Scientist: The target is a predicted flavin-nucleotide-binding protein from Blastocatellia.

Target sequence: MIVPLSDEEARELLRRNKLARLGCITDKWPYVVPVNYIYDDGAVYLHSLPGMKINALRARPEACLQVDEIEDDRRWRSVIAFGHYEEIKDSRRSFYLNELLRHFPWLTPVESRIAFDAEPVPVIIFRIRIEELTGLKEE

Starting binder, a minibinder: GEENVEEALQIFENVLDDLFEQHPEEVQKMKEEAEFQYYVRSIRVFLQALVEDAGLGGVTKEEFEELKEEFVKLLRERVAAQ

Predicted starting complex, target first:
């Protein structure tokens, strides 16, 4: 039977997981990419190099972030967090850069293939403050 | 200056400590040379960002490149010791 997650269950699923699917609005296609995140005080925090997801989010900050845990096709739980992209450029940046690096010291495979040795590229720290959180489970 | 370089090295040491503590399975992957080089490229980007955010303005571009090479050396030594 498929039923809603309680608010507590949905927040706990976000808290205990590290991998999500970030949904971005582009001019042509919906754009979905795997990302790592940390959950802190009603927001999710992420790091990224410049690229397609950052370009999309700067143009259209409406975003979603989906997380799940799947044992099989009849036992799973899934949450979707909705909110807006916000780059962290103030005094909090160093704290979240350090926290994200401590948990995720690597880039995505695509980002890692981009040569950085010739010139530094900025690391972008951003968050999505959760404005709506929905969840479903099947047991 | 030398003081700022020493502070940057401390940041590298802290990153290495966290990496080995928090990500032992990823450290094991680094025993393969291709995987090692993948992780080196990835982590060096974040190390530079951390040093810049710490406000270590006395570290020149040349010193940053030397620090990155020192990080690679330290990482390789620690992976080999596992």
């Amino acid at each position: 039977m498929i039923v809603p997650l309680s608010d507590e269950e949905a927040r706990e699923l976000l808290r205990r997981n590290k991998l999500a699917r970030l949904g971005c609005i582009t001019d042509k296609w919906p754009y979905v990419v795997p990302v790592n995140y940390i959950y802190d005080d009603g927001a999710v925090y992420l790091h990224s190099l410049p690229g397609m997801k950052i370009n999309a989010l700067r143009a259209r900050p409406e975003a979603c972030l989906q997380v799940d845990e799947i044992e099989d096709d009849r036992r799973w739980r899934s949450v979707i967090a909705f909110g807006h992209y916000e780059e962290i450029k103030d005094s909090r940046r160093s704290f979240y850069l350090n926290e994200l690096l401590r948990h995720f010291p690597w880039l995505t495979p695509v980002e890692s293939r981009i040569a950085f040795d010739a010139e530094p590229v900025p690391v972008i720290i951003f968050r999505i403050r959760i404005e709506e959180l929905t969840g479903l489970k099947e047991e | 200056g030398e003081e700022n370089v020493e502070e940057a090295l401390q940041i590298f040491e802290n990153v290495l400590d966290d990496l080995f503590e928090q990500h032992p399975e990823e450290v094991q992957k680094m025993k393969e040379e291709a995987e090692f080089q993948y992780y080196v490229r990835s982590i060096r980007v974040f190390l530079q960002a951390l040093v810049e955010d710490a406000g270590l303005g006395g570290v020149t571009k040349e010193e940053f490149e030397e620090l990155k090479e020192e990080f690679v050396k330290l990482l390789r030594e620690r992976v080999a010791a596992q």

Colleague: Every verdict on binding here comes from a model's scoring of the interface, and the structures are modelled too; nothing has been measured.

Scientist: The first step joins E13L, on the binder's helix 1, with R41K, on helix 3. How does it fare?

Colleague: It comes out ahead in the prediction, so both edits go into the template. Binder R41 makes only fleeting contact with the target's S112 and F116, whereas K41 rests steadily against F116. Perhaps the lysine's carbon chain suits that aromatic ring, but position 13 has no steady target contact before or after, and the pair was never split. The gain also comes despite two lost contacts elsewhere, I43 with P105 and L50 with N98.

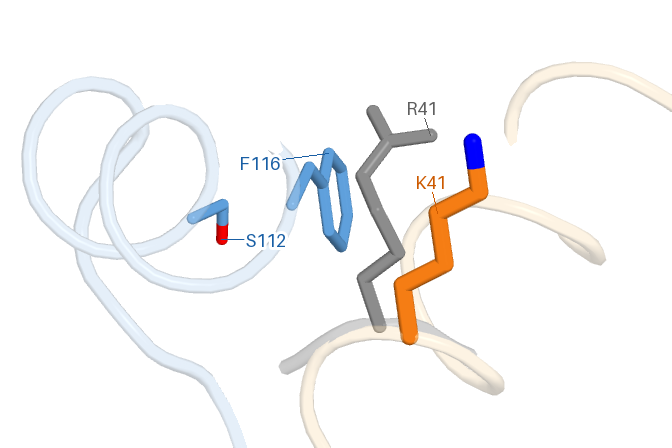
Close-up of R41K, with the old side chain in gray, the new one in orange and the target's S112 and F116 in blue. Each close-up shows one of several predicted models, with close polar atoms joined by dashes; the description keeps to bonds found in a majority of the models.

Scientist: Next is Y39I + K41L + V45M, all on helix 3. What happens?

Colleague: The modelled interaction gets far weaker, and the template stays as it is. In the template, K41 lies against target F116, V45 against L107, and Y39 just grazes P105. The variant has no reliable modelled placement, so its new contacts can't be read. One inference is that swapping a charged and an aromatic side chain for greasy ones costs the helix some of its polar character, though the step can't say which edit matters.

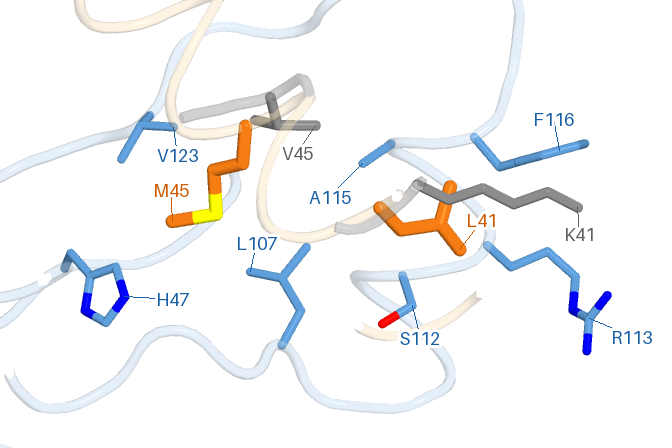
Close-up of V45M and K41L near the target's L107, S112, F116 and V123.

Scientist: And S42V + F46S, also on helix 3?

Colleague: This one falls far behind in the prediction and is dropped. F46 is the binder's broadest contact, its ring touching target H47, L101, P105, W106, L107 and V123. S42 sits against W106 and L107 and hydrogen-bonds to S112. Serine at 46 is too small and polar to replace that ring, and valine at 42 can't make the side-chain hydrogen bond. Either loss could plausibly hurt; the model gives no dependable pose to separate them.

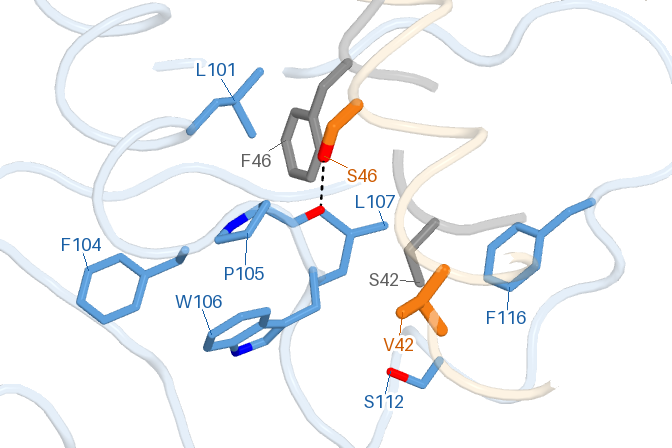
Close-up of F46S and S42V, with the target's L101, P105, W106, L107 and S112 among the residues drawn.

Scientist: Then E26K, on helix 2, together with Y39H on helix 3?

Colleague: Far behind again, by the model's reckoning, so neither edit is kept. E26 lies against target W106, and Y39 brushes P105. E26K reverses a charge and Y39H trades a larger aromatic ring for a smaller, more polar one. Either might disturb this edge of the interface, but without a trustworthy pose the blame stays shared.

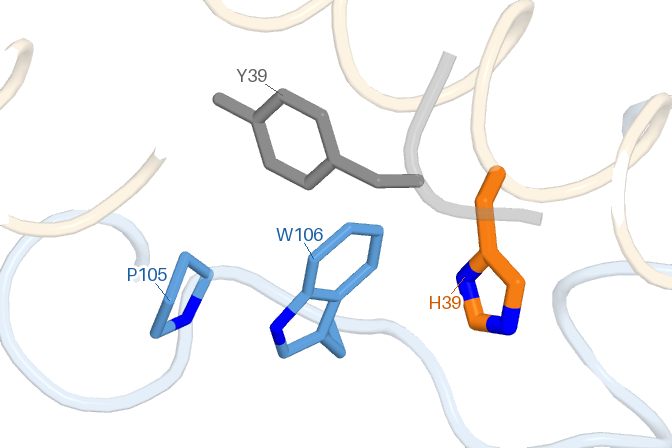
Close-up of Y39H beside the target's P105 and W106.

Scientist: What about Y38F + S42P + L50A on helix 3?

Colleague: The predicted interaction weakens drastically, and the template is unchanged. Y38's side chain hydrogen-bonds to the backbone of target L107 and its ring rests on S112; phenylalanine keeps the ring but loses the hydroxyl. S42P removes another hydrogen-bonding side chain, and proline tends to disrupt helices. L50A trims a side chain that covers L97 and L101. All three are plausible causes, and the variant's contacts are too uncertain to choose among them.

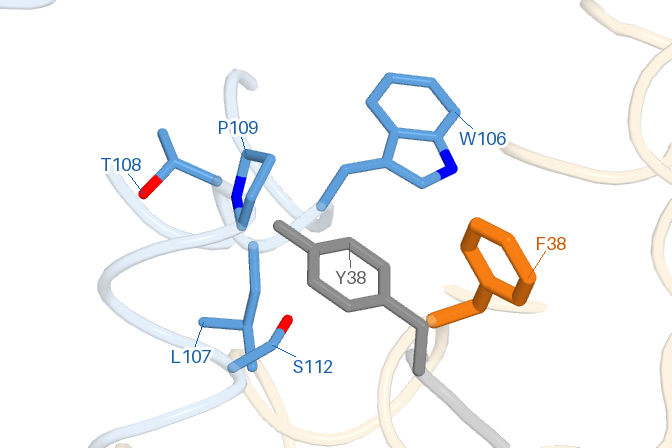
Close-up of Y38F, with the target's W106, L107, T108, P109 and S112.

Scientist: Now N4Q and Q22E on helix 1, with G57D in a loop.

Colleague: This trio comes out ahead in the prediction, and all three edits join the template. Q22 already lies against target R102; as glutamate it forms a salt bridge there. Opposite charges make that a reasonable explanation, with two cautions: D18 gives up its own salt bridge to R102, and positions 4 and 57, which have no steady target contact, changed in the same step.

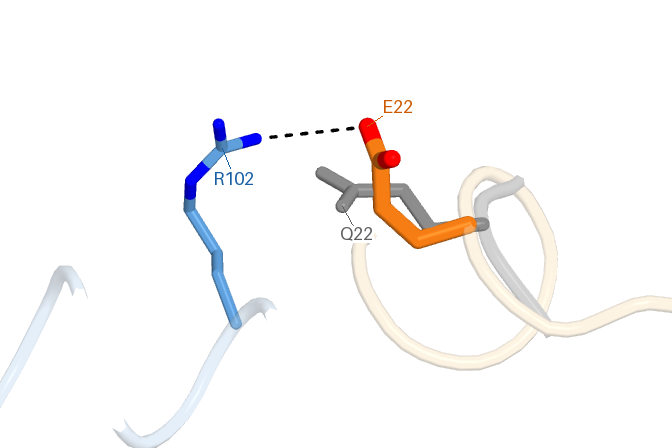
Close-up of Q22E beside the target's R102.

Scientist: Does E6K on helix 1, plus E70I on helix 4, change anything?

Colleague: A great deal: the modelled interaction becomes far weaker, so the template holds. Yet neither position has steady contact with the target, before or after. The contacts don't explain the drop.

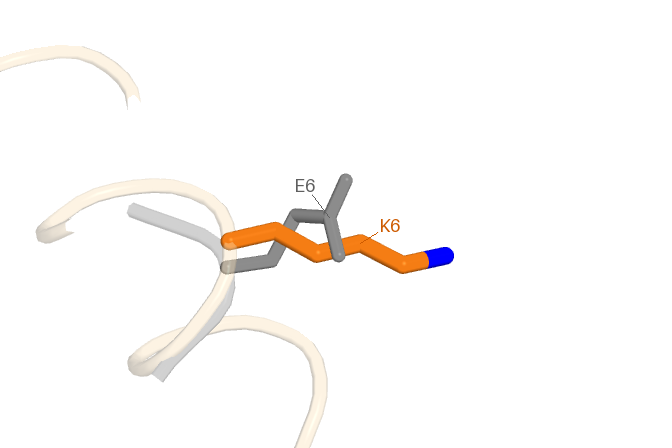
Close-up of E6K, with no target residue close enough to be drawn.

Scientist: The next step is L19I, on helix 1, with S42R on helix 3.

Colleague: It lands far behind in the prediction and is set aside. L19 only skims target P105, and isoleucine is a mild change in size and greasiness. S42 now hydrogen-bonds to the backbone of L107 while touching W106 and L107. Arginine brings both bulk and charge to that spot, which makes S42R the likelier problem, though the step doesn't isolate it and no firm pose is available.

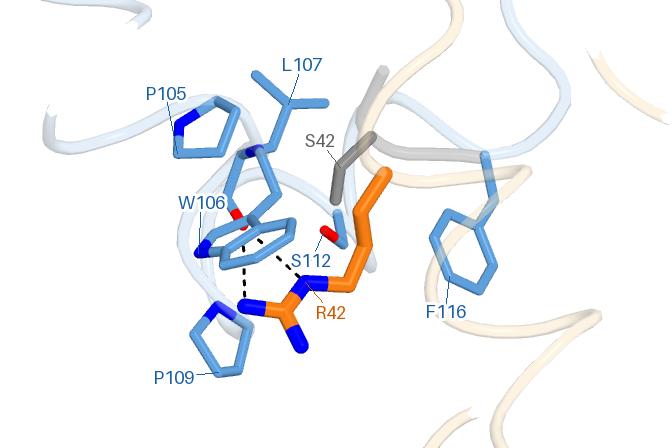
Close-up of S42R, with the target's P105, W106, L107, P109, S112 and F116.

Scientist: How about H23T, in a loop, and S42D on helix 3?

Colleague: Much weaker, the model says, and the template keeps H23 and S42. H23's side chain hydrogen-bonds to the backbone of target R102, and its ring lies against H103, P105 and W106. Threonine can still hydrogen-bond but has no ring to cover those neighbors. S42D is close to serine in size but adds a negative charge. Both are reasonable suspects, and the modelled placement is too unsure to rank them.

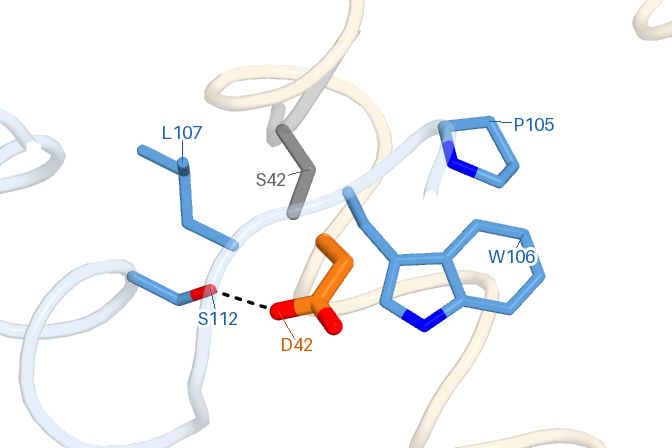
Close-up of S42D, with the target's P105, W106, L107 and S112.

Scientist: Try E22D, on helix 1, with R78Y on helix 4.

Colleague: That pair is far behind in the prediction and isn't carried forward. E22 holds the salt bridge with target R102. Aspartate has the same charge on a shorter side chain, so it may not reach as well. R78 has no steady target contact, but R78Y is a large change and can't be ruled out. The variant's own interface isn't modelled with confidence.

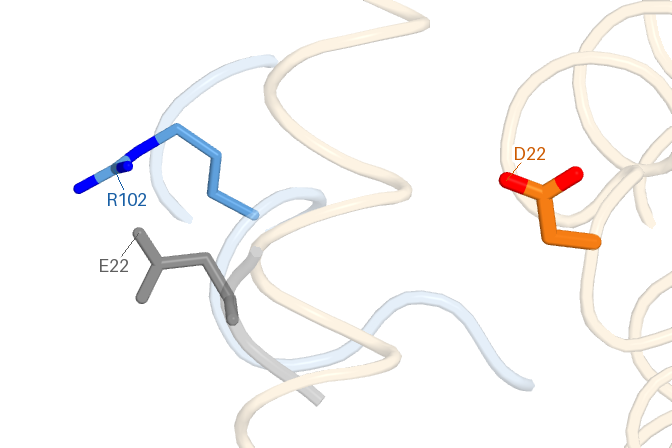
Close-up of E22D near the target's R102, with the variant laid onto the earlier design's pose.

Scientist: D18E, also on helix 1, and Q48Y on helix 3?

Colleague: The step comes out behind in the prediction, though without the collapse seen in others, and the template stands. E18 lies against target R102 just as D18 does. Y48 gains contact with P120, where Q48 has no steady contact. So nothing visible is lost at either position, and the contacts leave the result unexplained. An added contact is no guarantee of a better predicted interface.

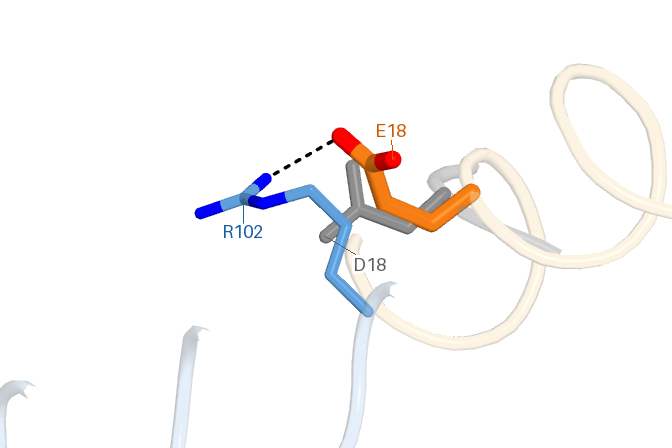
Close-up of D18E beside the target's R102.

Scientist: E35A on helix 3 and F71Y on helix 4 come next.

Colleague: Here the modelled interaction gets stronger, and both edits enter the template. Neither residue has steady contact with the target in either version, so the interface offers no direct reason. Any benefit may come through the binder itself, but that is a guess.

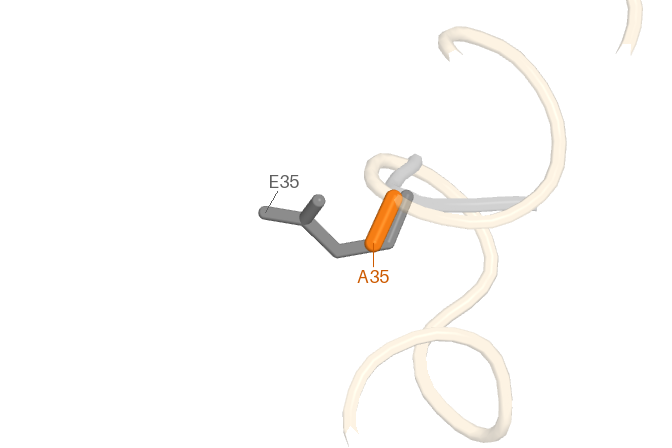
Close-up of E35A, with no target residue close enough to be drawn.

Scientist: What does E6K do with K68M, on helix 4, as its partner?

Colleague: The prediction is essentially level with the template, which therefore stays as it is. Neither position steadily touches the target. This sheds some light on the earlier E6K + E70I step: E6K is tolerated here, so E70I becomes the stronger suspect there. The template has changed in between, so that remains an inference.

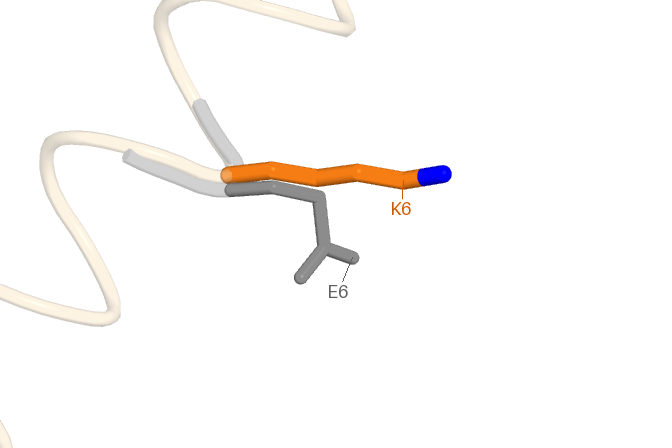
Close-up of E6K in this step, with no target residue close enough to be drawn.

Scientist: Now F46L + L50Y, both on helix 3.

Colleague: The pair drops far behind in the prediction, and the template keeps F46 and L50. This time the contacts can be read. L46 still meets target L101, P105, W106 and L107 but loses H47 and V123. Y50 keeps L101 and loses L97. Leucine is greasy like phenylalanine but lacks its flat ring, so it probably fills the site less fully. How much L50Y adds to the damage is unknown.

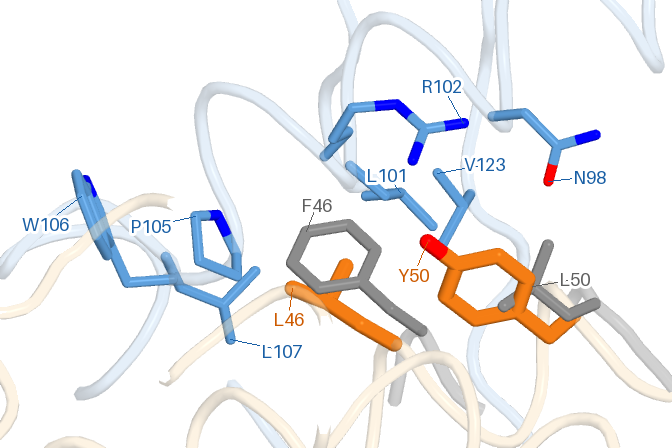
Close-up of F46L and L50Y, with the target's H-bond-free neighbors L101, P105, W106, L107 and V123 among those drawn.

Scientist: Y38F + K41M + D53E, again on helix 3?

Colleague: Far weaker in the model, so none of the three is kept. Y38F removes the hydroxyl that hydrogen-bonds to the backbone of target L107. K41M takes away the positive charge beside F116. D53, which has a salt bridge with R93, keeps its charge as glutamate but gets longer. The lost hydrogen bond is a sensible suspect, but there is no confident pose to test it against.

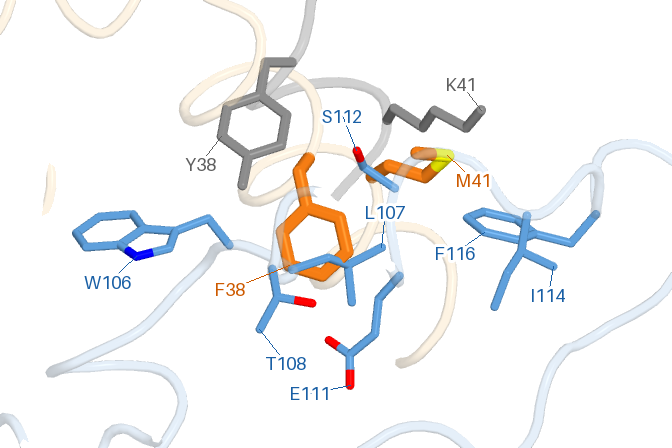
Close-up of Y38F and K41M near the target's L107, S112 and F116, with the variant laid onto the earlier design's pose.

Scientist: Then S42E + F46Y on helix 3.

Colleague: The prediction puts this far behind, and the template is untouched. S42E places a longer, charged side chain where serine touches target W106 and L107 and hydrogen-bonds to the L107 backbone. F46Y keeps the aromatic ring but adds a polar hydroxyl in largely greasy surroundings. Both could hurt, and the uncertain pose doesn't divide the cost.

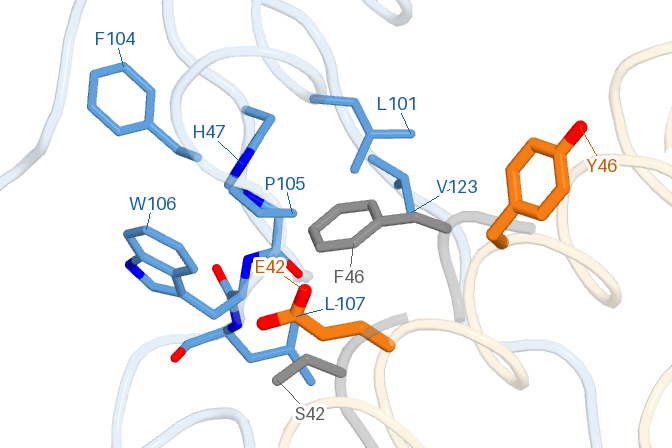
Close-up of F46Y and S42E near the target's H47, L101, W106, L107 and V123, with the variant laid onto the earlier design's pose.

Scientist: And H23F, in the loop, with F46Q on helix 3?

Colleague: The modelled interaction is again much weaker, and both edits are discarded. Phenylalanine at 23 has a ring but can't make histidine's side-chain hydrogen bond to the backbone of target R102. Glutamine at 46 swaps an aromatic side chain for a polar one amid L101, P105, W106, L107 and V123. Each is a poor match on simple chemistry, though the two were only tried together.

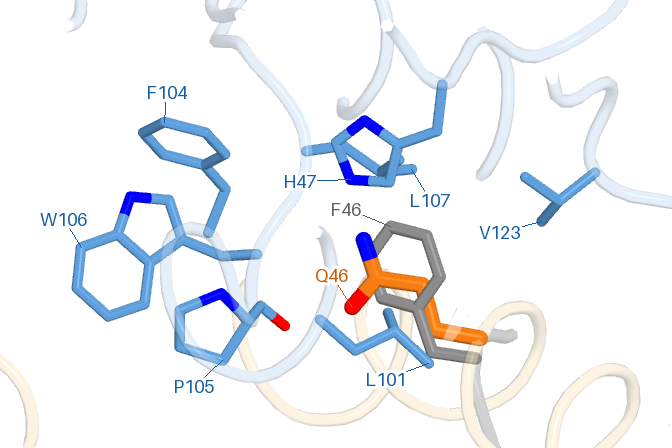
Close-up of F46Q, with the target's H47, L101, P105, W106, L107 and V123 among the residues drawn.

Scientist: F46Y returns, with E26D on helix 2 and D53E on helix 3.

Colleague: It comes out behind in the prediction, by a clear but not drastic margin, so the template stays. Y46 gains a hydrogen bond to target H47 but loses its contact with W106. D26 still touches W106. E53 keeps the salt bridge with R93 and adds contacts with S94 and L97, plus hydrogen bonds to S94. The lost W106 contact may outweigh these gains, but three edits are mixed together.

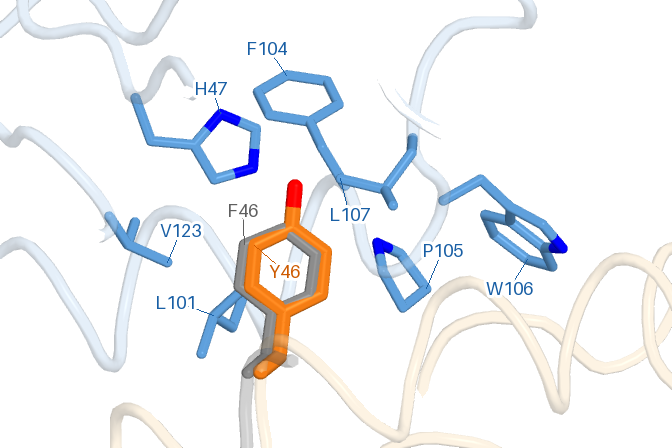
Close-up of F46Y, with the target's H47, L101, P105, W106, L107 and V123 among the residues drawn.

Scientist: What about V45Y and A49F on helix 3, with K61L on helix 4?

Colleague: Far behind in the prediction, and the template doesn't change. V45 lies against target F116, A49 against V123, and K61 barely meets A118. The first two edits put large rings where small side chains fit, so crowding is a fair inference. K61L also removes a charge, and with no dependable pose its share is unknown.

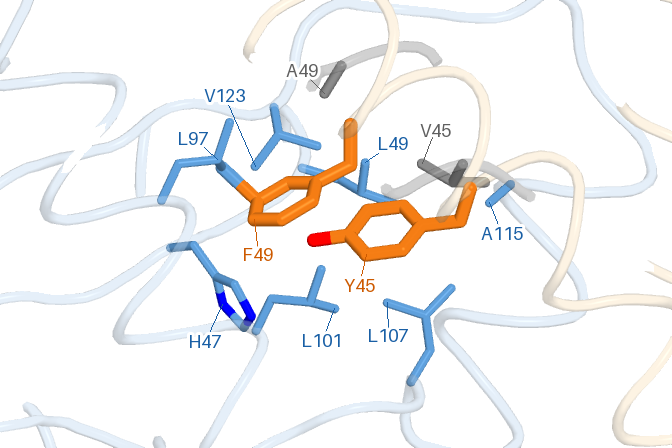
Close-up of V45Y and A49F, with the target's L97, L101, L107 and V123 among the residues drawn.

Scientist: Where does that leave the template, and how does it compare with the start?

Colleague: The best design is the one reached with E35A + F71Y. It carries E13L, R41K, N4Q, Q22E, G57D, E35A and F71Y, and its predicted interaction is far stronger than the starting design's.

Final binder: GEEQVEEALQIFLNVLDDLFEEHPEEVQKMKEEAAFQYYVKSIRVFLQALVEDAGLDGVTKEEFEELKEEYVKLLRERVAAQ

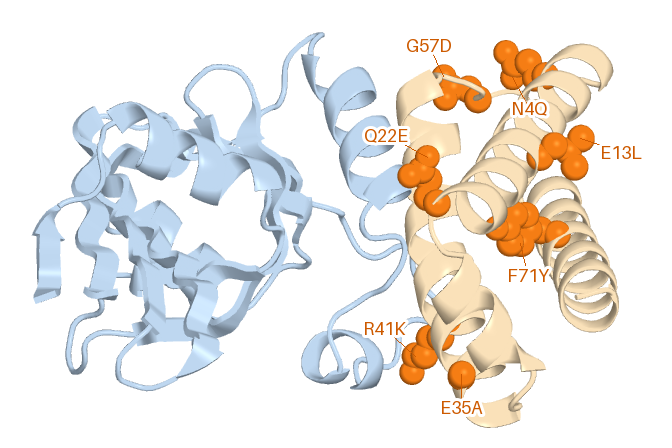
The whole final complex, with the target in pale blue, the binder in pale orange and the side chains that differ from the start as orange spheres.

Scientist: So what does this target want from a binder?

Colleague: The predictions favor a helix 3 that presents a greasy center with precise polar contacts around it. At 46, phenylalanine is the side chain to keep: serine, leucine, glutamine and tyrosine all appear in steps that fall behind, always with company. Around it, L50 covers target L97 and L101, while V45 and A49 stay small beside F116 and V123. Larger replacements at those last two fare badly, though never alone.

Scientist: And the polar positions?

Colleague: At 42, the predictions favor a small, uncharged side chain that can hydrogen-bond. Valine, proline, arginine, aspartate and glutamate all sit in steps that fall far behind. Y38 looks worth keeping for its hydroxyl, and H23 for combining a ring with a hydrogen bond. Y39 is best left aromatic and E26 acidic, on thinner evidence. Lysine at 41 suits F116 better than the greasy replacements tried.

Scientist: What about charge?

Colleague: The target offers R102 and R93, so acidic side chains belong opposite them: E22 and D18 near R102, D53 near R93. Length may matter as well, since E22D, D18E and D53E all occur in steps that fall behind, but each has partners that could share the blame. Avoid trading the central ring for polarity, crowding the small positions, or judging an edit by added contacts alone. Edits away from the interface need checking too, because some shift the prediction for reasons the contacts don't show.